# Nanobody mutations against a DNA-packaging protein

Target, DNA-packaging protein: MAETSNIDKIIADLGANYKDDKEVLSEILEEVSSIASDISNRQKEDIKLFPYIKKATKAIYLSRGAEGLTNRNEGSISTSFEDIIEKLRNDIIKSGLRRIK

Starting nanobody, numbered sequentially like the target: EVQLVESGGGLVQPGGSLRLSCTTSTSSFSRYLMGWYRQAPGKQRELVASILYSGITKYADSMKGRFTISRDNARNTVFLEMNNLTTEDTAVYYCNAKRYTGLGGVLNYWGQGTQVTVSS

Predicted starting complex, target first:
Amino acid sequence: MAETSNIDKIIADLGANYKDDKEVLSEILEEVSSIASDISNRQKEDIKLFPYIKKATKAIYLSRGAEGLTNRNEGSISTSFEDIIEKLRNDIIKSGLRRIK
Amino acid sequence: EVQLVESGGGLVQPGGSLRLSCTTSTSSFSRYLMGWYRQAPGKQRELVASILYSGITKYADSMKGRFTISRDNARNTVFLEMNNLTTEDTAVYYCNAKRYTGLGGVLNYWGQGTQVTVSS
């Protein structure tokens, strides 16, 4: 239930043109959710994590080197998965969402 | 604790190919961002390719098309296939595993590296 709703929110945020990538986005979403759970010590379905999970999921998806869109083209300087996940980590910590183990 | 063991380096002529392997010791292989980095003499270590547990990959721009990262999750192994090698590819290649945590920070593990030398 919640995963389906979360993926639909991501697709809505990206735009209808990305509807055909739902399966890929869902795989990324699941993995990013697990990473966010590790960072926060919360369940990966915790709704408080979703804004950060969504942002990182979109960033990973857009950084894959998927072509076909000539929007900002080569824009981003730091497009590695490492940079994206580090930002996710910092955002979660800065937002006070980390639970003490 | 994670141990990473690289193999597959060596001496190869220009235009040649090599396949690097990295086997990990962790039972939590799915929790790690895996990647290959390289460091040539006098240069900074640079990312070559990264791979998520789901198999989604990202390559440094200069290496797309010649290098292929892949993984075998059943054997806790990550590979780097390198084709059409040139002398510019001469470097020590490092396997990397990162796990992002809150309190403990980023757990960052490196192998000892495997030398790749491209020389005629």

All structures and binding changes here are computational predictions, not observations.

## S50I/Y100R

Would S50I/Y100R be a step backward from the starting template? Yes, predicted binding worsens sharply. Binder Ser50 in CDR2 touches target Phe81, and Tyr100 in CDR3 lies against target Ile39, Ile85, Glu86 and Arg89. The variant has no reliable pose. Crowding at 50 or charge beside the isoleucines could be responsible.

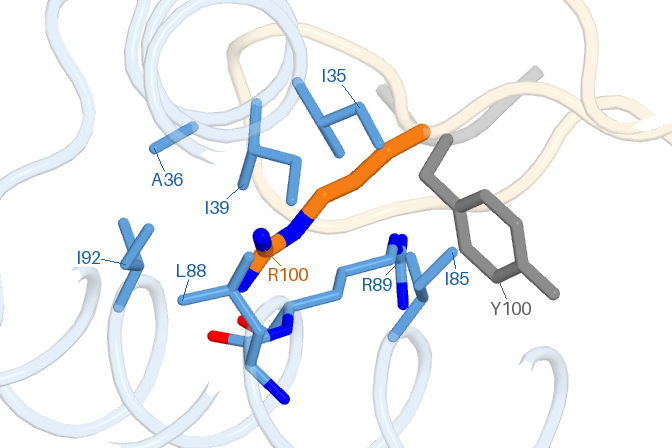
Y100R overlaid on the earlier pose near target Ile39, Ile85 and Arg89, with the old side chain gray, the new orange and the target blue. Throughout, dashed lines are the polar contacts of just the one model drawn; the text follows the consensus of the predictions, so the two can differ.

## S50L/K58S

Is S50L/K58S a favourable change? No, it is predicted to be unfavourable. Leucine adds bulk beside target Phe81, while serine removes the long chain that reaches target Ser63 and Phe81. The model cannot place this variant confidently, and either mutation could be the cause.

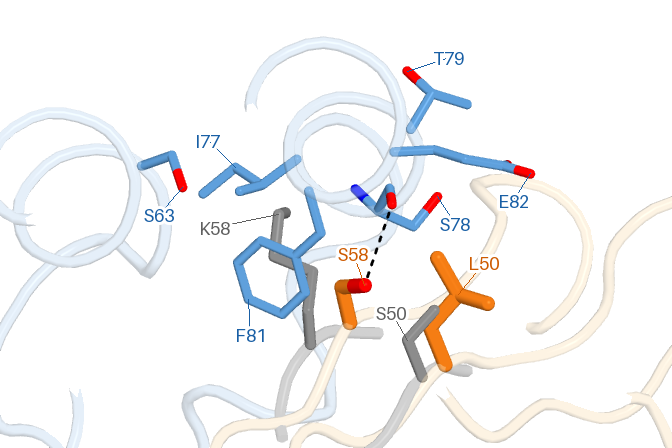
S50L/K58S near target Ser63 and Phe81.

## R99F/Y100R

Would ordering R99F/Y100R give me a better binder? No, a much worse one is expected. Phenylalanine cannot make Arg99's salt bridge to target Asp38, and arginine again replaces the ring at 100. With no dependable pose, both remain suspects.

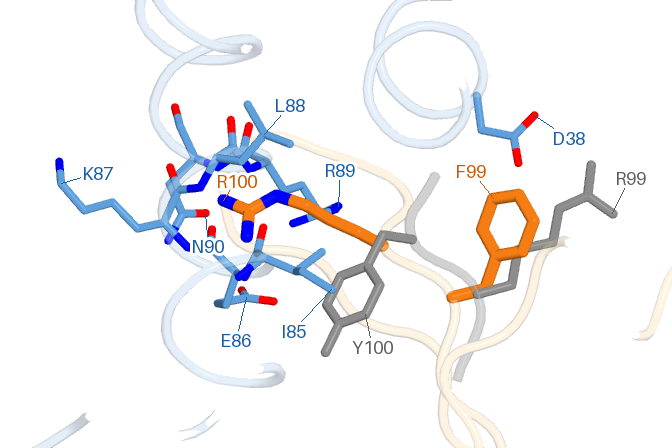
R99F/Y100R overlaid on the earlier pose near target Asp38, Ile85 and Arg89.

## S54L/K58Q

Is the predicted effect of S54L/K58Q on affinity positive, negative or null? Positive, and this variant becomes the template. Leu54 gives up serine's side-chain hydrogen bond to target Glu31 but keeps the backbone one and rests against Glu30 and Glu31. Gln58 trades target Ser63 for Ser80, stays against Phe81 and hydrogen-bonds to the backbone of Thr79 and Phe81. An amide suits exposed backbone, though either mutation may supply the gain.

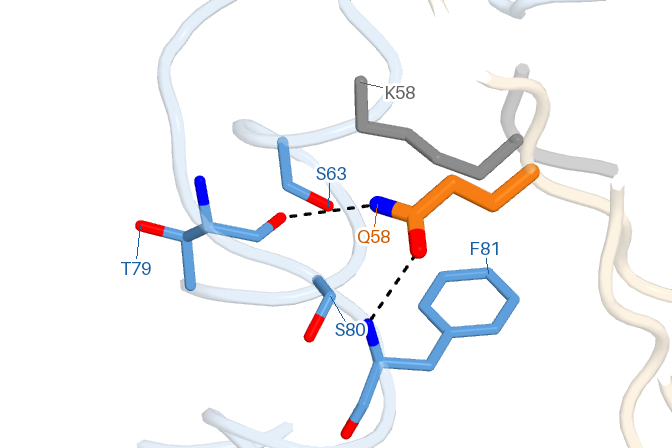
K58Q near target Ser63, Thr79, Ser80 and Phe81.

## Y53K/Y59T

Would Y53K/Y59T set the binder back? No, the prediction is more like standing still, and the template stays. Lys53 loses tyrosine's contact with target Ile35 but adds a hydrogen bond to Ser34 and a salt bridge to Asp38, plausibly an even trade. Neither residue at binder position 59 steadily touches the target.

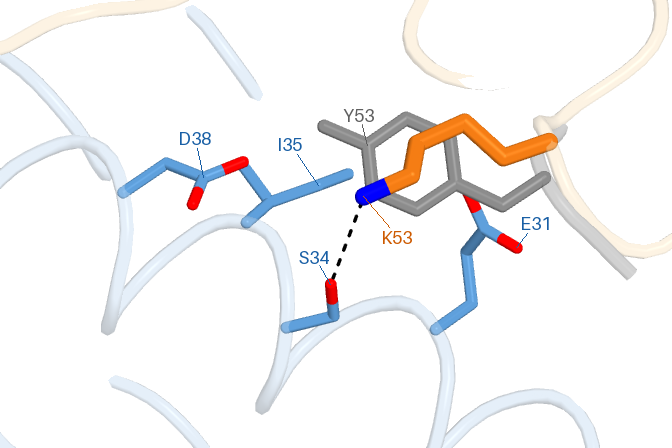
Y53K near target Glu31, Ser34, Ile35 and Asp38.

## S50R

Could you say whether S50R favours binding? It is predicted to be strongly unfavourable. Ser50 only grazes target Phe81, and arginine leaves no trustworthy pose. Every larger residue tried here accompanies a loss, which suggests limited room.

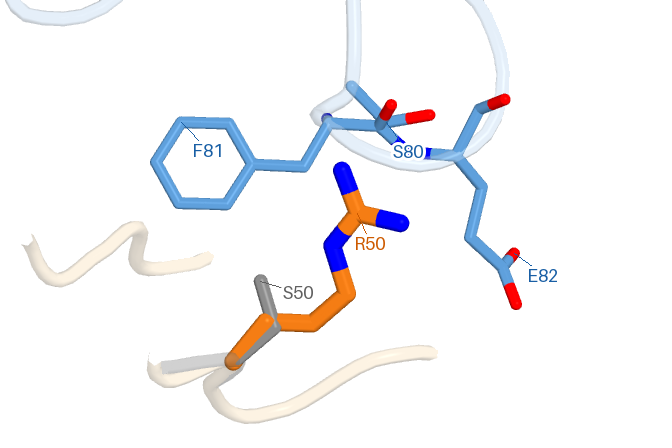
S50R overlaid on the earlier pose near target Ser80, Phe81 and Glu82.

## T57L

Would T57L be worth ordering? No, the model expects a far worse binder. Thr57 hydrogen-bonds to target Arg64 through its backbone, which leucine could also do. The variant cannot be positioned reliably, and the contacts do not explain why.

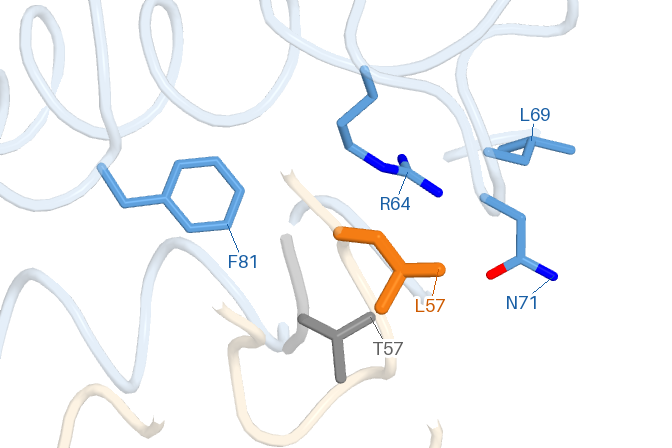
T57L near target Arg64 and Phe81.

## N96Y

Does N96Y raise, lower or preserve predicted affinity? It raises it, giving a new template. Asn96 has no lasting target contact, whereas the longer tyrosine just reaches target Glu82. Binder Leu33 and Tyr100 gain contact with target Ile35, and Tyr53 with Asp38, although Thr57's bond to Arg64 is among the contacts lost. The benefit may therefore be indirect.

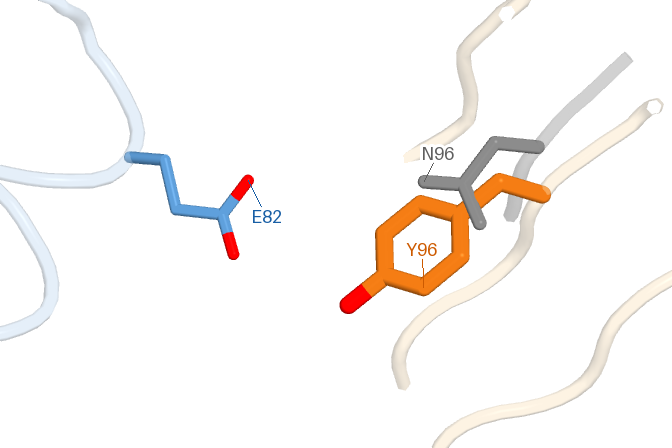
N96Y near target Glu82.

## V106A

Is V106A a step backward? No, predicted binding holds about level, and the template is unchanged. Val106 merely brushes target Arg89, so losing that contact with alanine apparently costs little.

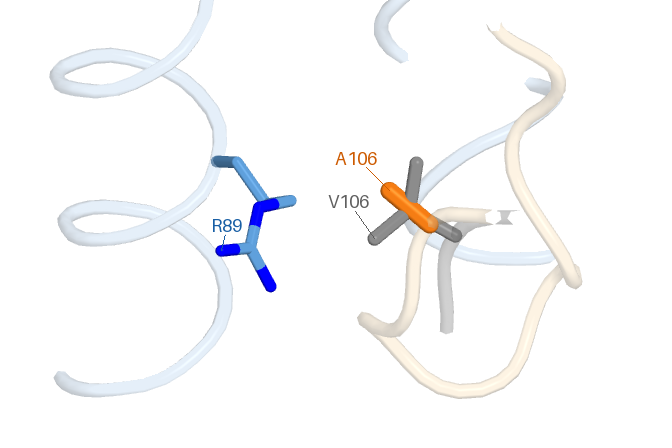
V106A near target Arg89.

## G55L/V106S

Is G55L/V106S favourable for binding? No, it is predicted to be very unfavourable, and no convincing pose emerges. Gly55 makes a backbone hydrogen bond to target Glu31, possibly from a turn that needs glycine. Since position 106 tolerates alanine, G55L is the likelier cause, but serine is untested alone.

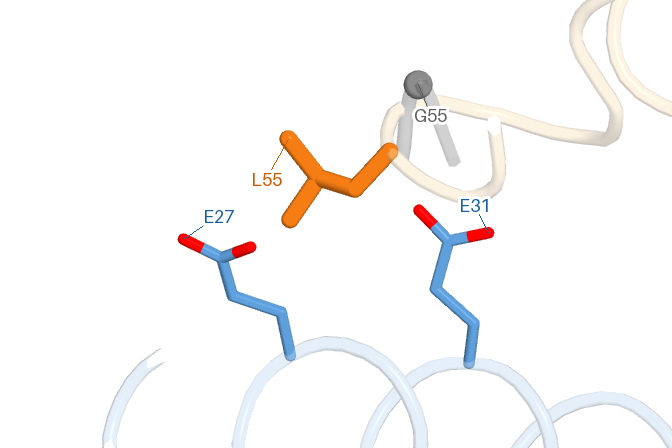
G55L near target Glu27 and Glu31.

## R31Y/Y100H

Would R31Y/Y100H give me a better binder? No, a far worse one in the model, with no settled pose. Binder Arg31 in CDR1 forms a salt bridge to target Asp38 that tyrosine cannot reproduce. His100 offers a smaller, more polar ring to target Ile35, Ile39 and Ile85. Either could hurt.

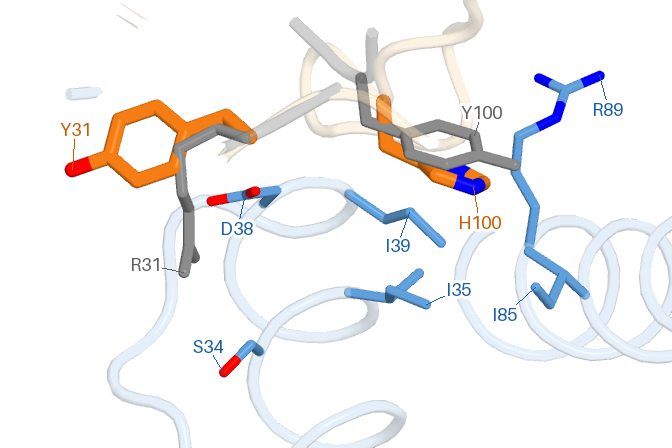
R31Y/Y100H overlaid on the earlier pose near target Asp38, Ile39 and Ile85.

## Y53P

What is the predicted effect of Y53P on affinity? Strongly negative. Tyr53 lies along target Ser34, Ile35 and Asp38, hydrogen-bonding to Asp38 and, through its backbone, to Glu31. Proline only skims Glu31 and Ile35. Its lack of a backbone NH and a polar tip probably matters.

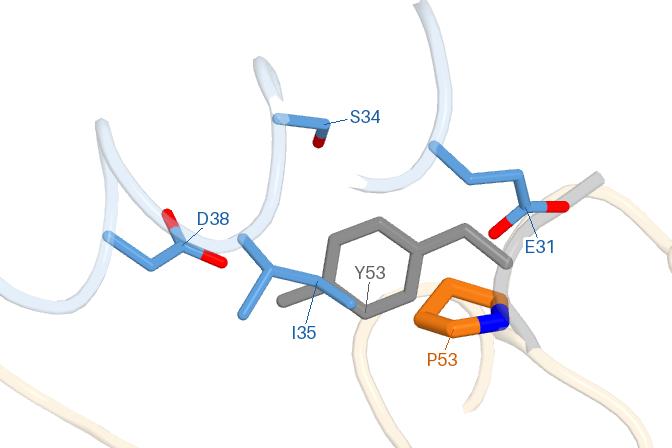
Y53P near target Glu31, Ser34, Ile35 and Asp38.

## I56W/Q58I

Would I56W/Q58I be a step backward? Yes, a large one is predicted. Trp56 leaves target Arg64 and Phe81 for Val24 and Glu27, while Ile58 loses glutamine's hydrogen bonds to the target backbone. The pose shifts, perhaps from the larger ring, the missing amide or both.

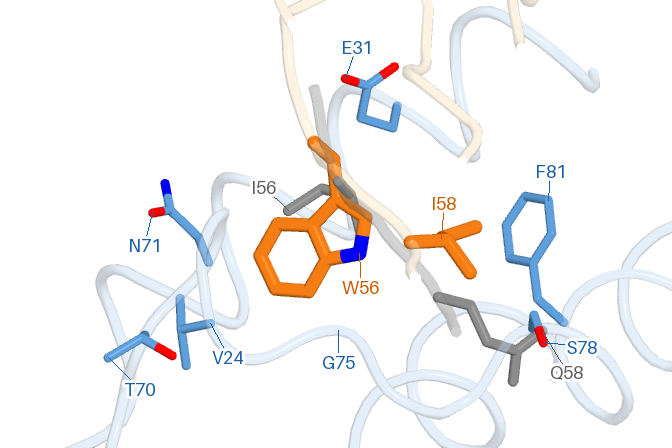
I56W/Q58I near target Val24, Glu31 and Phe81.

## L54A/G102E

Does L54A/G102E favour binding? No, it is computed to be unfavourable. Ala54 keeps the backbone bond to target Glu31 but loses leucine's packing against Glu30 and Glu31. Glu102 exchanges glycine's backbone bond to target Asp38 for a salt bridge with target Lys101, which apparently cannot offset the losses.

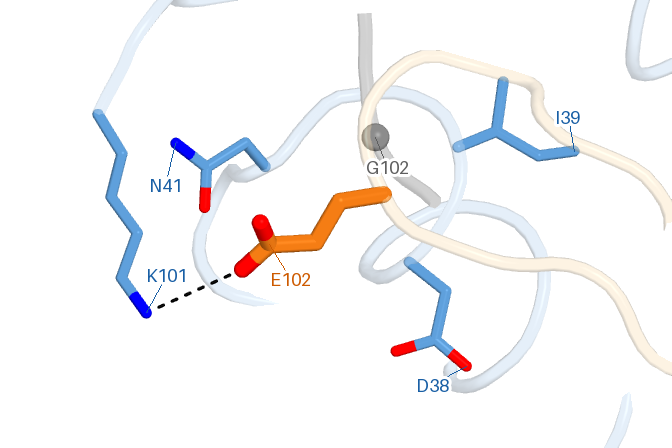
G102E near target Asp38, Ile39 and Lys101.

## G104Q

Would ordering G104Q get me a better binder? No, a much worse one is predicted. Gly104's backbone hydrogen-bonds to target Ile39 and Arg89, whereas glutamine makes no persistent contact. Binder Leu33 and Tyr100 also lose target Ile35, suggesting that glycine permits a loop shape the wider interface relies on.

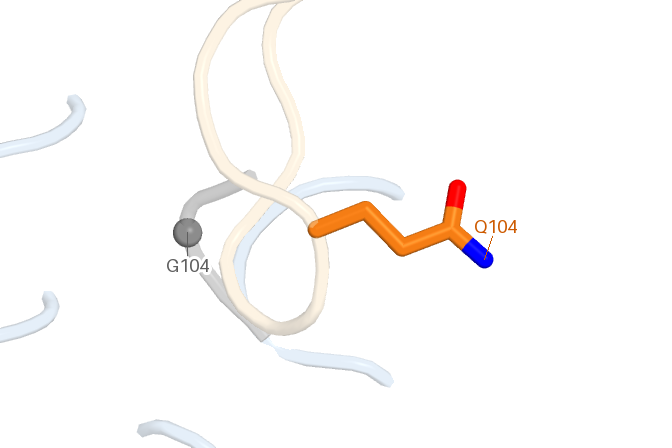
G104Q, with the old binder overlaid on the new pose and no target residue close enough to draw.

## Y53F

Is Y53F positive, negative or null for predicted affinity? Markedly negative. Phenylalanine stays beside target Glu31 and Ser34, but the hydrogen bond to Asp38 and the packing against Ile35 and Asp38 disappear. Together with the proline and lysine variants, this suggests that position 53 needs a polar tip that reaches Asp38.

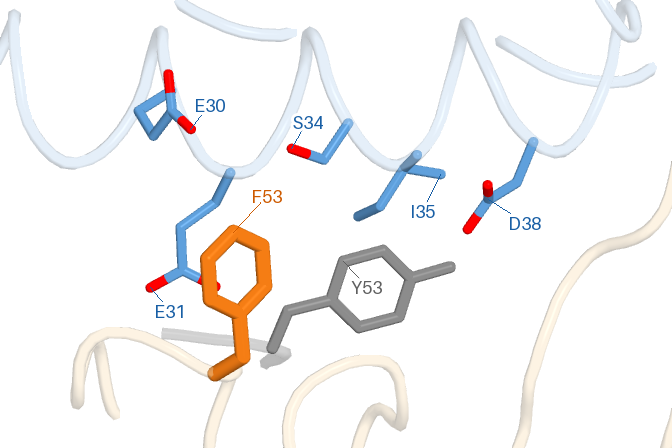
Y53F near target Ser34, Ile35 and Asp38.

## I56L/Y100F

Would I56L/Y100F move the binder backward? No, it is a predicted step forward and becomes the template. Leu56 keeps target Ile28, Glu31 and Phe81 while releasing Arg64. Phe100 keeps target Ile39 and Ile85, trades Ile35 and Asp38 for Glu86, and makes a backbone bond to Arg89. The pose shifts, bringing binder Leu33 against target Phe81 and Glu82. Both nonpolar side chains suit their surroundings, but neither can be credited alone.

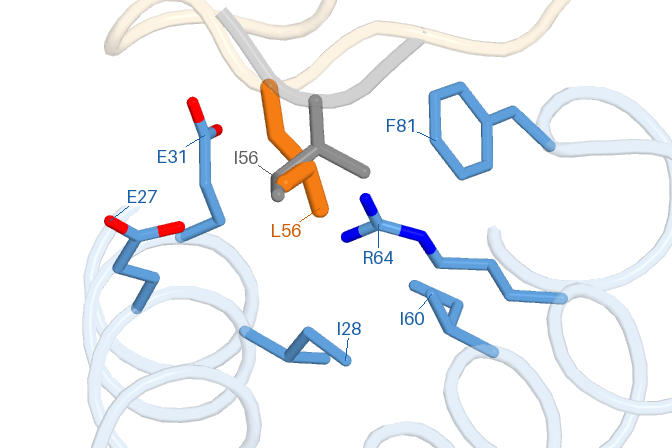
I56L near target Ile28, Glu31, Arg64 and Phe81.

## L56I/K98R

Is L56I/K98R a favourable change? No, the prediction is strongly unfavourable. Ile56 regains target Arg64 but loses the backbone bond to Glu31. Arg98 keeps lysine's charge yet loses its salt bridge to target Glu82, and binder Leu33 leaves Phe81 and Glu82. Shape seems to matter even in conservative swaps, though their effects cannot be separated.

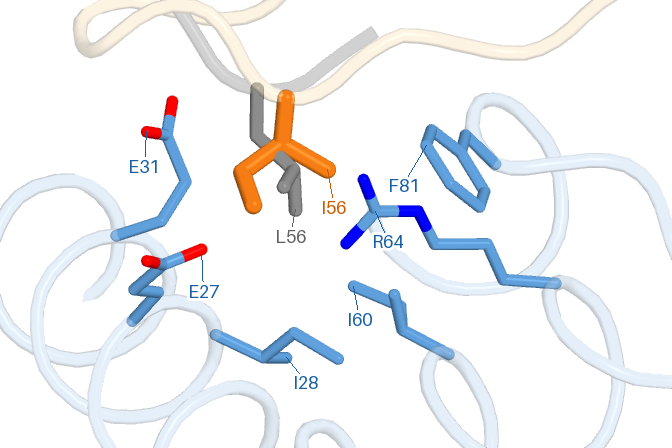
L56I near target Ile28, Glu31, Arg64 and Phe81.

## L103Y

Would L103Y give me a better binder? No, an equivalent one is expected, so the template stays. Leu103 lightly touches target Arg89, Arg98 and Ile100. Tyrosine sits more firmly against the last two, but binder Arg31 loses its salt bridge to target Asp38, perhaps cancelling the gain.

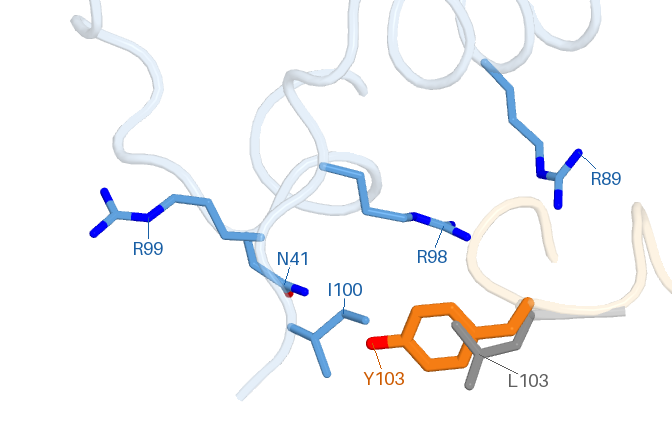
L103Y near target Arg89, Arg98 and Ile100.

## The final design

The best design carries S54L/I56L/K58Q/N96Y/Y100F. It has a confidently modelled interface and is predicted to bind far better than the start.

Final sequence: EVQLVESGGGLVQPGGSLRLSCTTSTSSFSRYLMGWYRQAPGKQRELVASILYLGLTQYADSMKGRFTISRDNARNTVFLEMNNLTTEDTAVYYCYAKRFTGLGGVLNYWGQGTQVTVSS

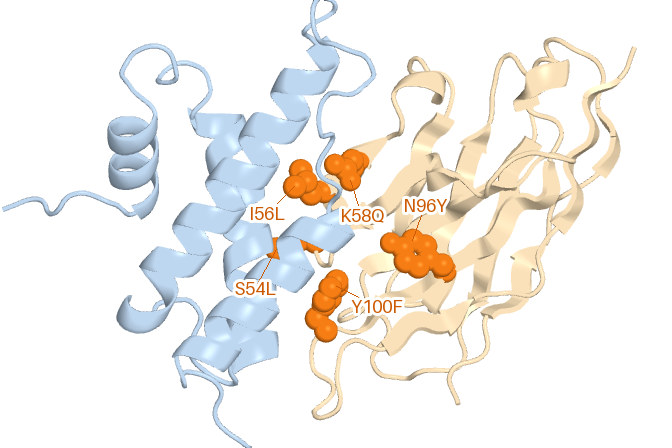
The final complex, with the target pale blue, the binder pale orange and the mutated side chains as orange spheres.

## What does this target want from a binder?

The predictions favour nonpolar side chains over the target's hydrophobic patches. Binder Leu33, Leu52 and Leu56 surround target Phe81, Leu54 lies along Glu30 and Glu31, and Phe100 covers Ile39 and Ile85.

They also favour well-placed polar partners. Target Asp38 takes binder Arg31, Arg99 and a hydrogen-bond donor at 53. Target Glu82 takes binder Tyr37, Tyr96 and Lys98. The CDR2 backbone holds target Glu31, and Gln58's amide meets the backbone of Thr79 and Phe81.

Single mutations argue against arginine at binder position 50, proline or phenylalanine at 53, leucine at 57 and glutamine in place of Gly104. Paired mutations suggest, less firmly, avoiding bulk at 55, tryptophan at 56 and arginine or histidine at 100. Positions 59, 103 and 106 appear more tolerant, though no variant involving them improves predicted binding.